User: Which surface of the Knr4/Smi1-like domain-containing protein from Micrococcaceae does this 64-residue minibinder cover?

Target: MSDMFVEKFRGLVPLYLEEPWQEADGITWADLDSVFTELKVTVPLALREFLHALGNCEDLMEAYYYFWDPEELEIQDGYLLFLEDEDEAYTWGMLADQSDVPDPIVWRRNNATGEWINEEGTFSEFVFDMLDWVFNEELGDED

Starting binder: PPPGSPHWELRPKILRHYMGVARRRIAFLEALGGNRTPEQERRLAKSRARLANLEARYEAVLAQ

Predicted starting complex, target first:
């Protein structure tokens, strides 16, 4: 499989952190495959490529919300969970039965009510939109 | 470089934002006290290490 998303995710490093992407920013395929085999989870391509590109880059993984490490990925209520906010008020997931879809739709759970809301974007779109918002709206650009 | 990000030299505004994010996470986890799950204990330790890394990077940038 060609890398459908990896180069776009790696490009976020020079774009927002103003340094070149480094191999240390990512997690090797071997390490990811080992973890996912142990957990017995199937992870969609876009999330796997995200972790391969940026899984060790805390400056992007924790830029605003907290992406989970590979070892923390978990299925609850039929969703593969991958992201949470600082107060654990919300958790984000993708439907586990869509793990064969390369870039599935993201859903958000209100943890107090159990309600799931469609974020109206795929995993890759959600990542790009969130980081764009963080760096261009929340932080502002002083260049 | 310290554990976490290999990107040592960021602008002070970005580093202050990251310190704020980490501090809010730490405050939430500390407020749980003895009721933290093992997973929350791990996340607290990781967030404390990240804050320490960010503070060191911030001091280094200001010293330039």
């Amino acid at each position: 499989m060609s890398d459908m998303f990896v180069e776009k995710f790696r490009g976020l490093v020079p774009l927002y952190l103003e340094e070149p992407w480094q191999e240390a920013d990512g997690i090797t395929w071997a390490d990811l495959d080992s973890v996912f085999t142990e957990l017995k989870v199937t992870v969609p391509l876009a999330l796997r490529e995200f972790l391969h590109a940026l899984g060790n880059c805390e400056d992007l993984m924790e830029a605003y919300y907290y992406f989970w490490d590979p070892e923390e990925l978990e299925i609850q209520d039929g969703y593969l969970l991958f992201l949470e906010d600082e107060d654990e008020a919300y958790t984000w997931g993708m439907l586990a039965d869509q793990s064969d879809v390369p870039d599935p739709i993201v859903w958000r759970r209100n943890n107090a009510t159990g309600e799931w809301i469609n974020e109206e974007g795929t995993f890759s779109e959600f990542v790009f939109d969130m980081l764009d918002w963080v760096f261009n709206e929340e932080l502002g650009d002083e260049d | 470089p310290p554990p976490g990000s290999p990107h040592w030299e960021l602008r002070p505004k970005i580093l202050r934002h990251y310190m704020g994010v980490a501090r809010r996470r730490i405050a939430f986890l500390e407020a749980l006290g003895g009721n933290r799950t093992p997973e929350q204990e791990r996340r607290l330790a990781k967030s404390r290490a990240r804050l320490a890394n960010l503070e060191a990077r911030y001091e280094a940038v200001l010293a330039q």

Advisor: Its two helices cover a largely acidic surface of helices and loops. The first runs from around the target's Leu17 and Leu139, past Tyr66, to the loop holding Glu86, Asp87 and Glu88. The second faces target carboxylates including Asp59, Glu62, Glu72 and Glu84. All structures and binding changes here are computed predictions, not observations.

User: What does mutating the binder's His7 to Pro do?

Advisor: The modelled interaction gets much weaker. His7, in the first helix, hydrogen-bonds to the target's Glu19 and Asp25 and touches Val13, Leu17 and Gln22. The variant cannot be placed reliably, perhaps because proline lacks those bonding groups and constrains the backbone.

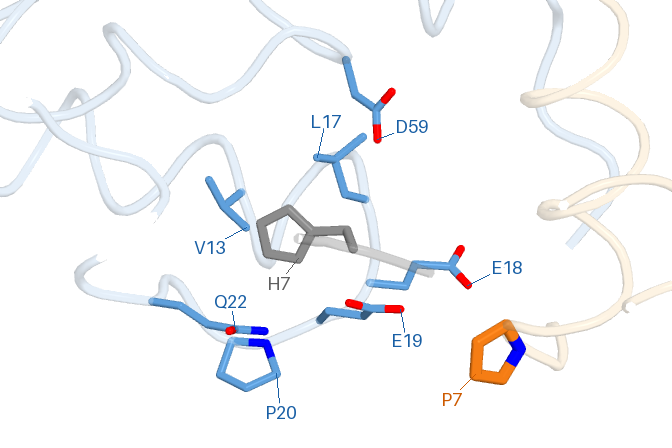
His7 to Pro, overlaid on the earlier pose near target Leu17, Glu19 and Gln22, with the old side chain gray, the new one orange and target residues blue. Dashes in these pictures mark polar contacts in a single prediction; the description keeps to bonds found in a majority of the models.

User: And Phe28 to Thr?

Advisor: That weakens the modelled interaction. Phe28 lies against the target's Asp87 and Glu88. Threonine keeps Asp87 and bonds to the backbone of Glu86, but loses Glu88, and the binder's Glu9 loses a bond to target Glu19. A broad ring may cover this loop better.

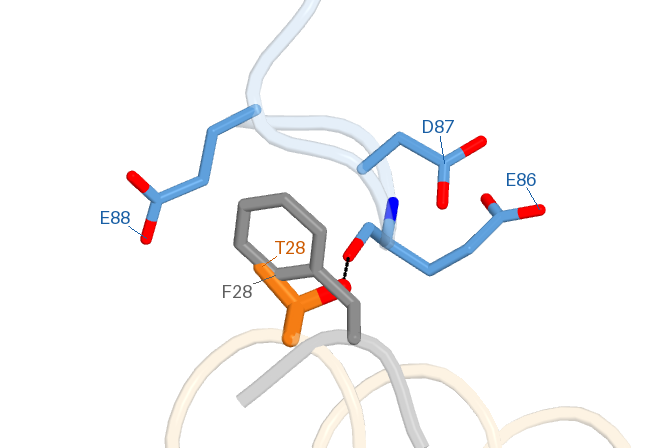
Phe28 to Thr beside target Glu86, Asp87 and Glu88.

User: What about Gln40 to Asn, in the second helix?

Advisor: Predicted binding is weaker. Gln40 hydrogen-bonds to the target's Glu88. An amide one carbon shorter may not reach, though the variant's placement is uncertain.

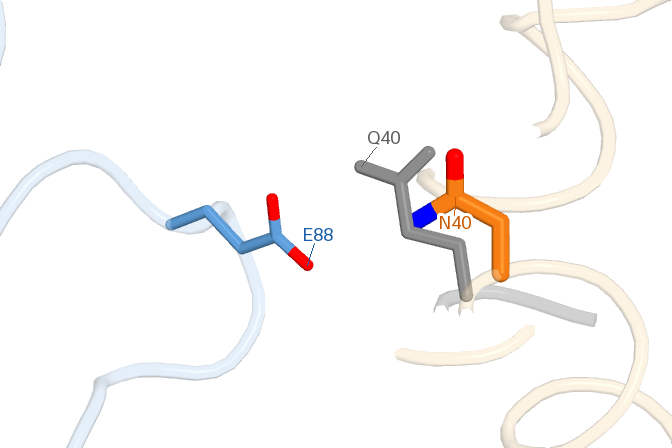
Gln40 to Asn beside target Glu88.

User: Suppose Arg43 to Phe comes with Arg50 to His?

Advisor: The modelled interaction becomes far weaker. Arg43 forms salt bridges with the target's Glu72, Glu84 and Glu88, and Arg50 with Glu58, Asp59 and Glu62. No dependable pose emerges. Lost positive charge is a likely cause, but the two mutations' shares cannot be separated.

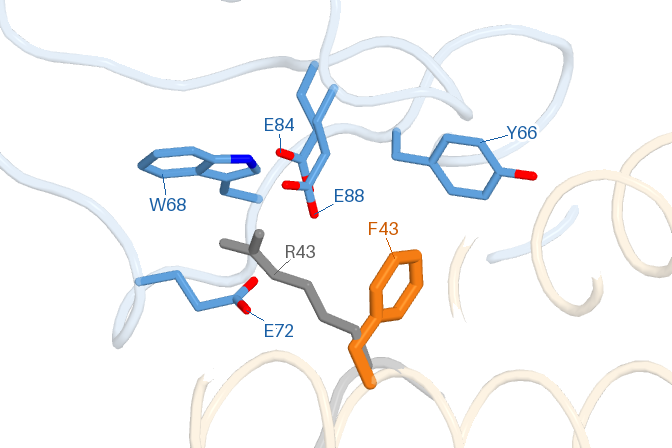
Arg43 to Phe, overlaid on the earlier pose near target Glu72, Glu84 and Glu88.

User: How does Arg43 to Lys fare?

Advisor: The modelled interaction gets much stronger, and this variant replaces the start as the running best. Lysine keeps the bridges to the target's Glu84 and Glu88 but drops Glu72. The binder's Glu9 and Arg11 also lose links to target Glu19 and Asp143, respectively. A compact charged tip may fit better, but the contacts do not explain the gain.

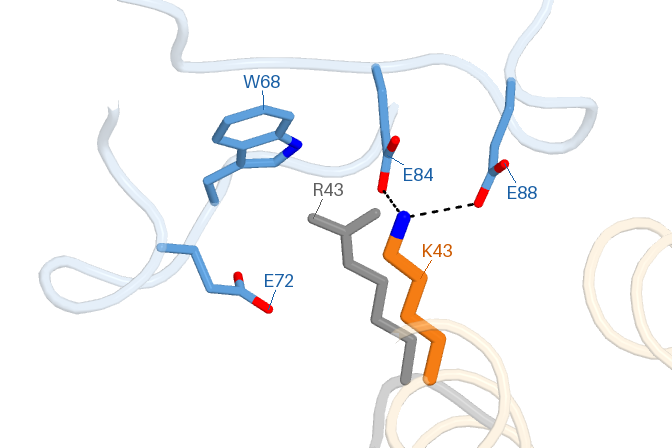
Arg43 to Lys among target Glu72, Glu84 and Glu88.

User: On that background, what does Glu39 to Tyr do?

Advisor: It weakens predicted binding. Glu39 sits near the like charge of the target's Glu72, whereas tyrosine rests against Glu72 and bonds to Glu84. However, the binder's Lys43 switches from Glu84 and Glu88 to Glu72, and its Arg42 loses Glu72. That rearrangement may cost more than removing the repulsion saves.

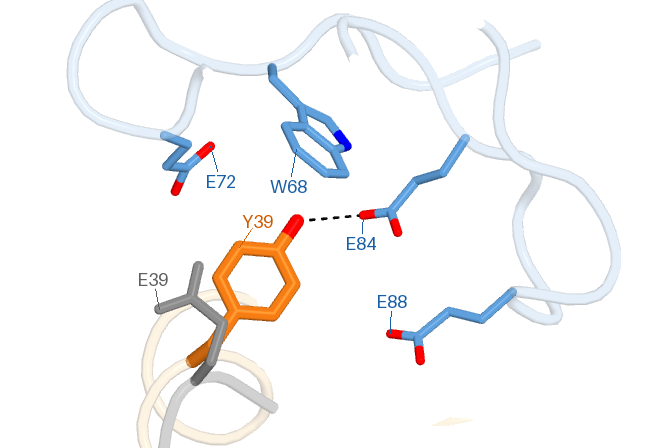
Glu39 to Tyr near target Glu72, Glu84 and Glu88.

User: And Pro12 to Leu?

Advisor: The modelled interaction strengthens, so Leu12 joins Lys43 in the running best. Neither residue at position 12 touches the target consistently. Removing proline may steady the first helix; elsewhere, the binder's His7 gains a hydrogen bond to target Glu18, and Arg50 one to the backbone of target Glu58.

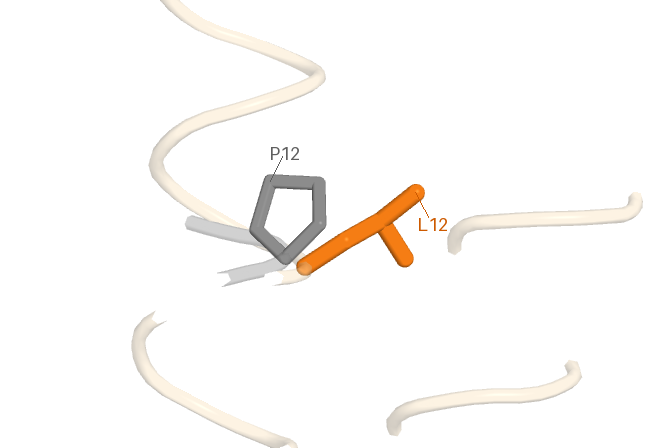
Pro12 to Leu, with no target residue close enough to draw.

User: What happens with His7 to Val?

Advisor: Predicted binding falls sharply. His7 now bonds to the target's Glu18, which valine's side chain cannot do. The variant has no trustworthy pose, but both replacements suggest that histidine's polar ring matters.

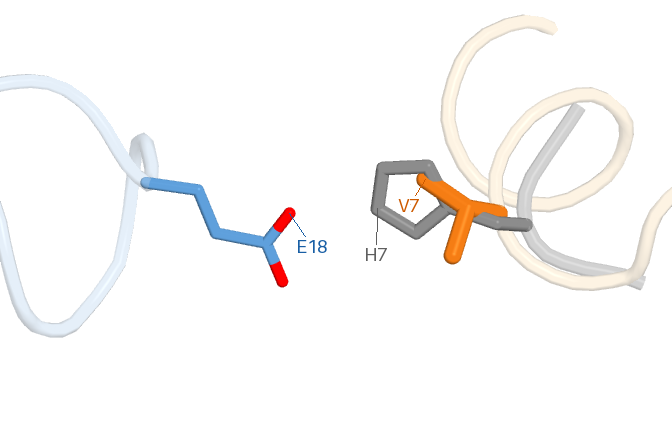
His7 to Val, overlaid on the earlier pose beside target Glu18.

User: And Ala22 to Met?

Advisor: This step leaves the modelled interaction much weaker. Ala22 only grazes the target's Tyr66. Methionine may be too bulky for that space, though there is no reliable pose to confirm crowding.

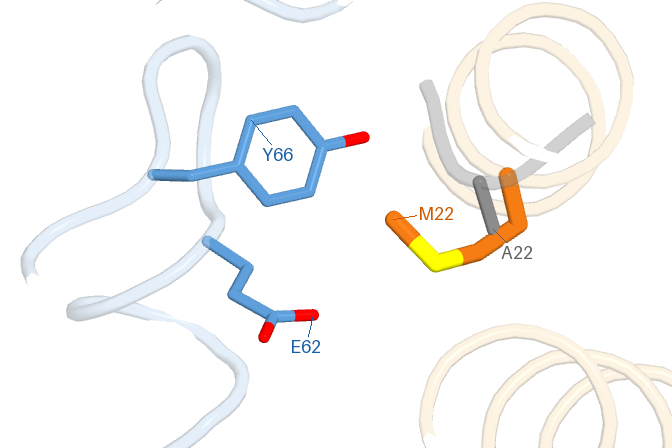
Ala22 to Met, overlaid on the earlier pose near target Glu62 and Tyr66.

User: Next door, what about Val21 to Leu?

Advisor: The modelled interaction is about the same, so Val21 stays. Both residues touch the target's Tyr64 and make a backbone hydrogen bond to Tyr66. Leucine loses packing against Tyr66, and the binder's Arg50 loses its backbone bond to target Glu58, perhaps offset by His7 settling against target Glu18.

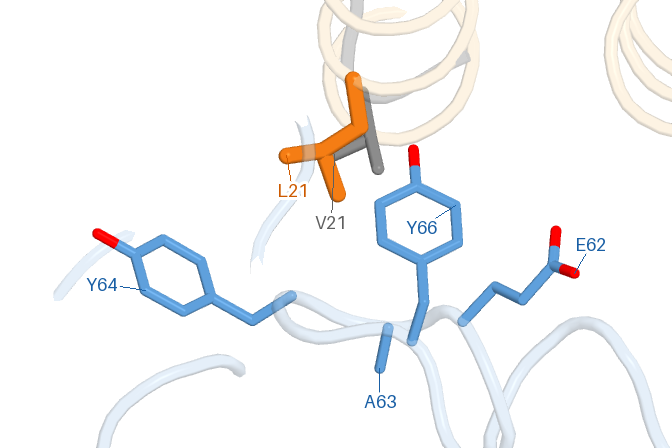
Val21 to Leu beside target Tyr64 and Tyr66.

User: What does Lys13 to Tyr give?

Advisor: A weaker modelled interaction. Lys13 hydrogen-bonds to the target's backbone at Leu139 and Gly140. Tyrosine instead bonds to the backbone of Glu138 and leans on Leu139. Its rigid ring may fit this helix end less comfortably.

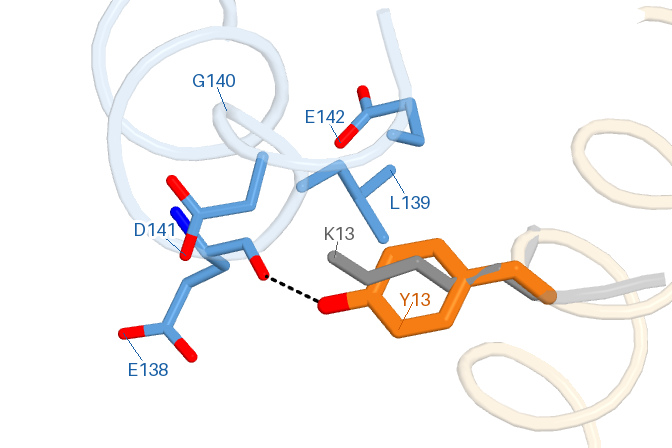
Lys13 to Tyr near target Glu138, Leu139 and Gly140.

User: And Arg24 to Asn?

Advisor: Predicted binding gets much weaker. Arg24 forms a salt bridge with the target's Glu86, while asparagine makes no lasting contact, probably because it is short and neutral. The binder's His17 also stops packing against target Leu139.

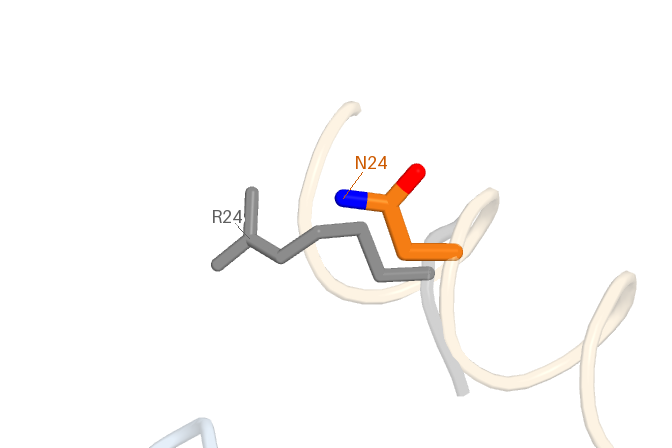
Arg24 to Asn, with the old binder overlaid on the new pose and no target residue close enough to draw.

User: How about Tyr18 to His?

Advisor: The modelled interaction weakens greatly. Tyr18 rests against the target's Asp59. A smaller, more polar ring may pack poorly there, although the variant's position is unresolved.

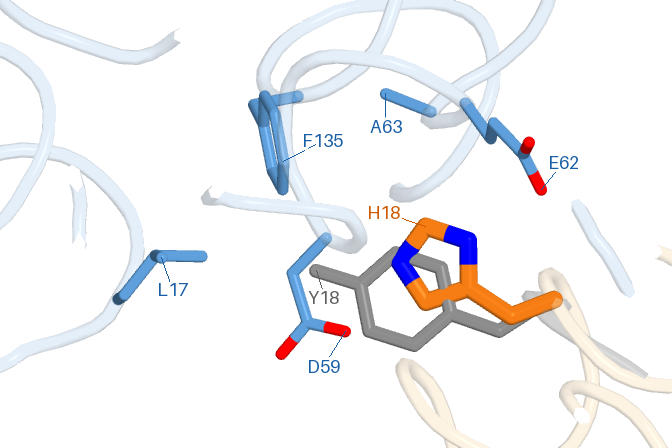
Tyr18 to His, overlaid on the earlier pose near target Leu17, Asp59 and Phe135.

User: And Phe28 to Gln?

Advisor: Expected binding is far weaker, and the binder cannot be positioned with confidence. Like threonine, glutamine lacks the flat face that Phe28 presents to the target's Asp87 and Glu88, suggesting that shape matters more here than hydrogen bonding.

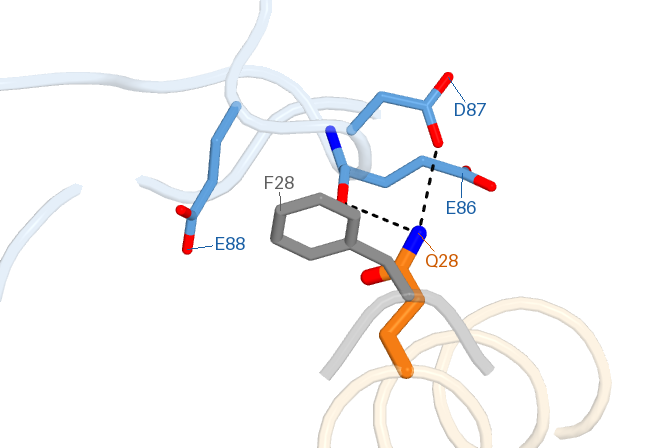
Phe28 to Gln beside target Glu86, Asp87 and Glu88.

User: What comes of His17 to Arg?

Advisor: The modelled interaction is much weaker. His17 bonds to the backbone of the target's Ala63 and touches Leu139. Arginine keeps Leu139, reaches Tyr64 and bridges to Glu138, but loses the Ala63 bond. A new charge pair apparently cannot replace histidine's fit.

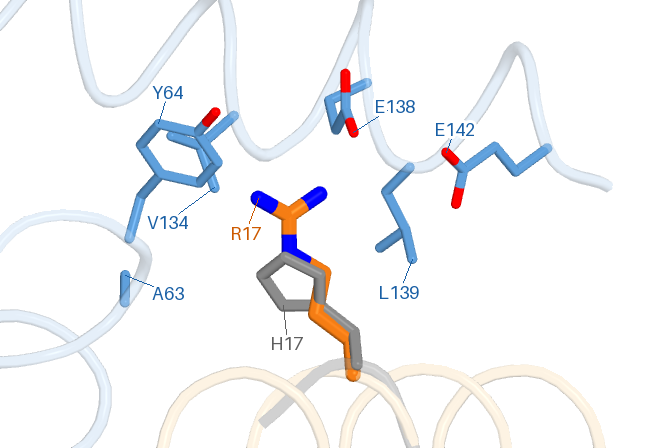
His17 to Arg among target Ala63, Tyr64, Glu138 and Leu139.

User: What about Leu10 to Lys together with Tyr18 to Leu?

Advisor: The modelled interaction gets stronger, and both enter the running best. Leu10 has no persistent contact at this stage, whereas lysine forms a salt bridge with the target's Glu18. Leu18 keeps the packing against target Asp59. The binder's Ile14, His17 and Val21 gain contacts with target Phe135, Val134 and Ala63, respectively. The first helix may sit more snugly, but neither mutation can be credited alone.

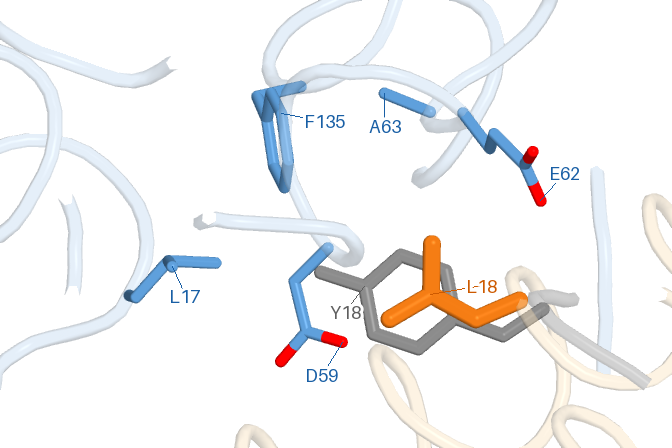
Tyr18 to Leu near target Leu17, Asp59, Ala63 and Phe135.

User: And Lys13 to Leu?

Advisor: Predicted binding is essentially unchanged, so Lys13 stays. Lysine now simply lies against the target's Leu139, as does leucine, so the charge seems dispensable in this background.

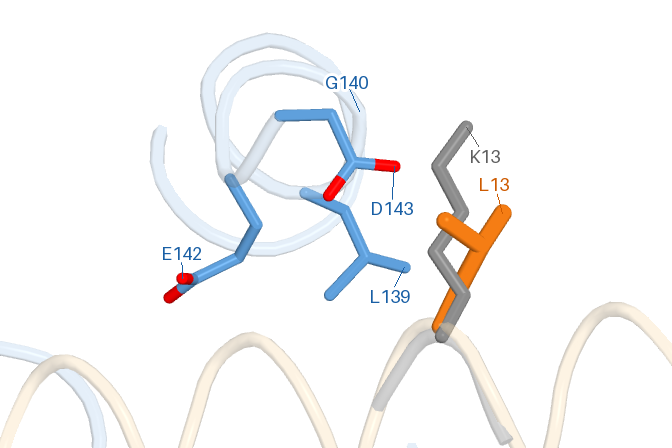
Lys13 to Leu near target Leu139, Gly140 and Glu142.

User: What if Leu18 to Lys accompanies Arg24 to Val?

Advisor: Together they make the modelled interaction far weaker. Leu18 contacts the target's Asp59 and Arg24 its Glu86; the variant has no convincing pose. Lysine might bury a charge and valine might fall short of Glu86, but this step isolates neither.

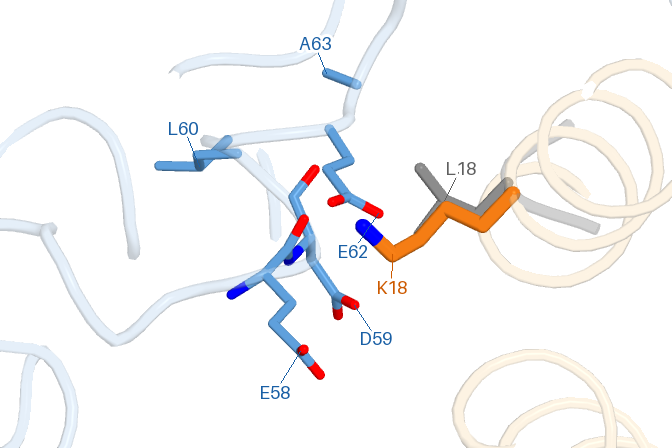
Leu18 to Lys, overlaid on the earlier pose near target Asp59, Glu62 and Ala63.

User: And Ile14 to Val?

Advisor: The modelled interaction holds about level, and Ile14 is kept. Valine retains the target's Phe135 and Leu139 but loses Leu17, while the binder's Val21 loses target Ala63. The remaining hydrophobic packing appears sufficient.

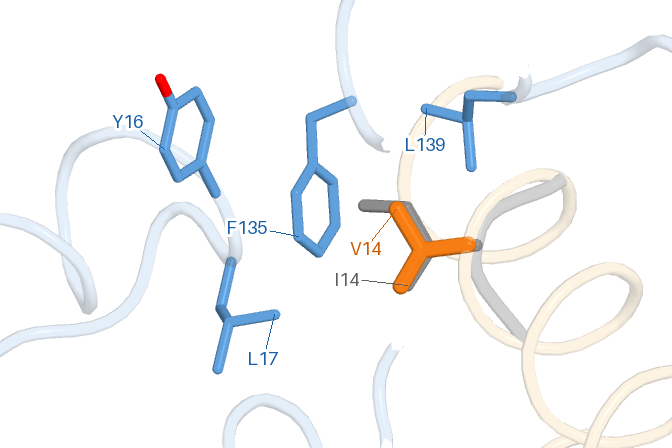
Ile14 to Val among target Leu17, Phe135 and Leu139.

User: Which design is best overall?

Advisor: The one combining Leu10 to Lys, Pro12 to Leu, Tyr18 to Leu and Arg43 to Lys: PPPGSPHWEKRLKILRHLMGVARRRIAFLEALGGNRTPEQERKLAKSRARLANLEARYEAVLAQ

Its modelled interaction is much stronger than the start's, and its interface is confidently predicted.

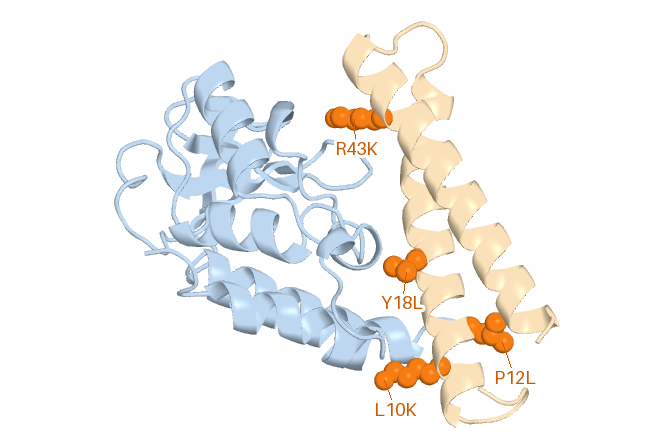
The final complex, with the target pale blue, the binder pale orange and side chains that differ from the start as orange spheres.

User: So what does this target want from a binder?

Advisor: The predictions favor a first helix with nonpolar side chains at 14, 18 and 21, against the target's Phe135, Leu139, Asp59 and Tyr64. Around these they favor His7 and Lys10 facing target Glu18, His17 bonding to the backbone of target Ala63, and the long Arg24 and aromatic Phe28 on the target's Glu86 loop.

On the second helix, they favor Gln40 reaching target Glu88 and lysine at 43 pairing with target Glu84 and Glu88, while the binder's Arg42, Lys46, Arg50 and Arg57 meet other carboxylates.

They disfavor proline at binder positions 7 and 12, tyrosine at 13 or 39, histidine at 18, bulk at 22, and stripping positive charge from the second helix. Even on this acidic surface, an added salt bridge is not expected to help if it displaces a well-fitted residue such as the binder's His17.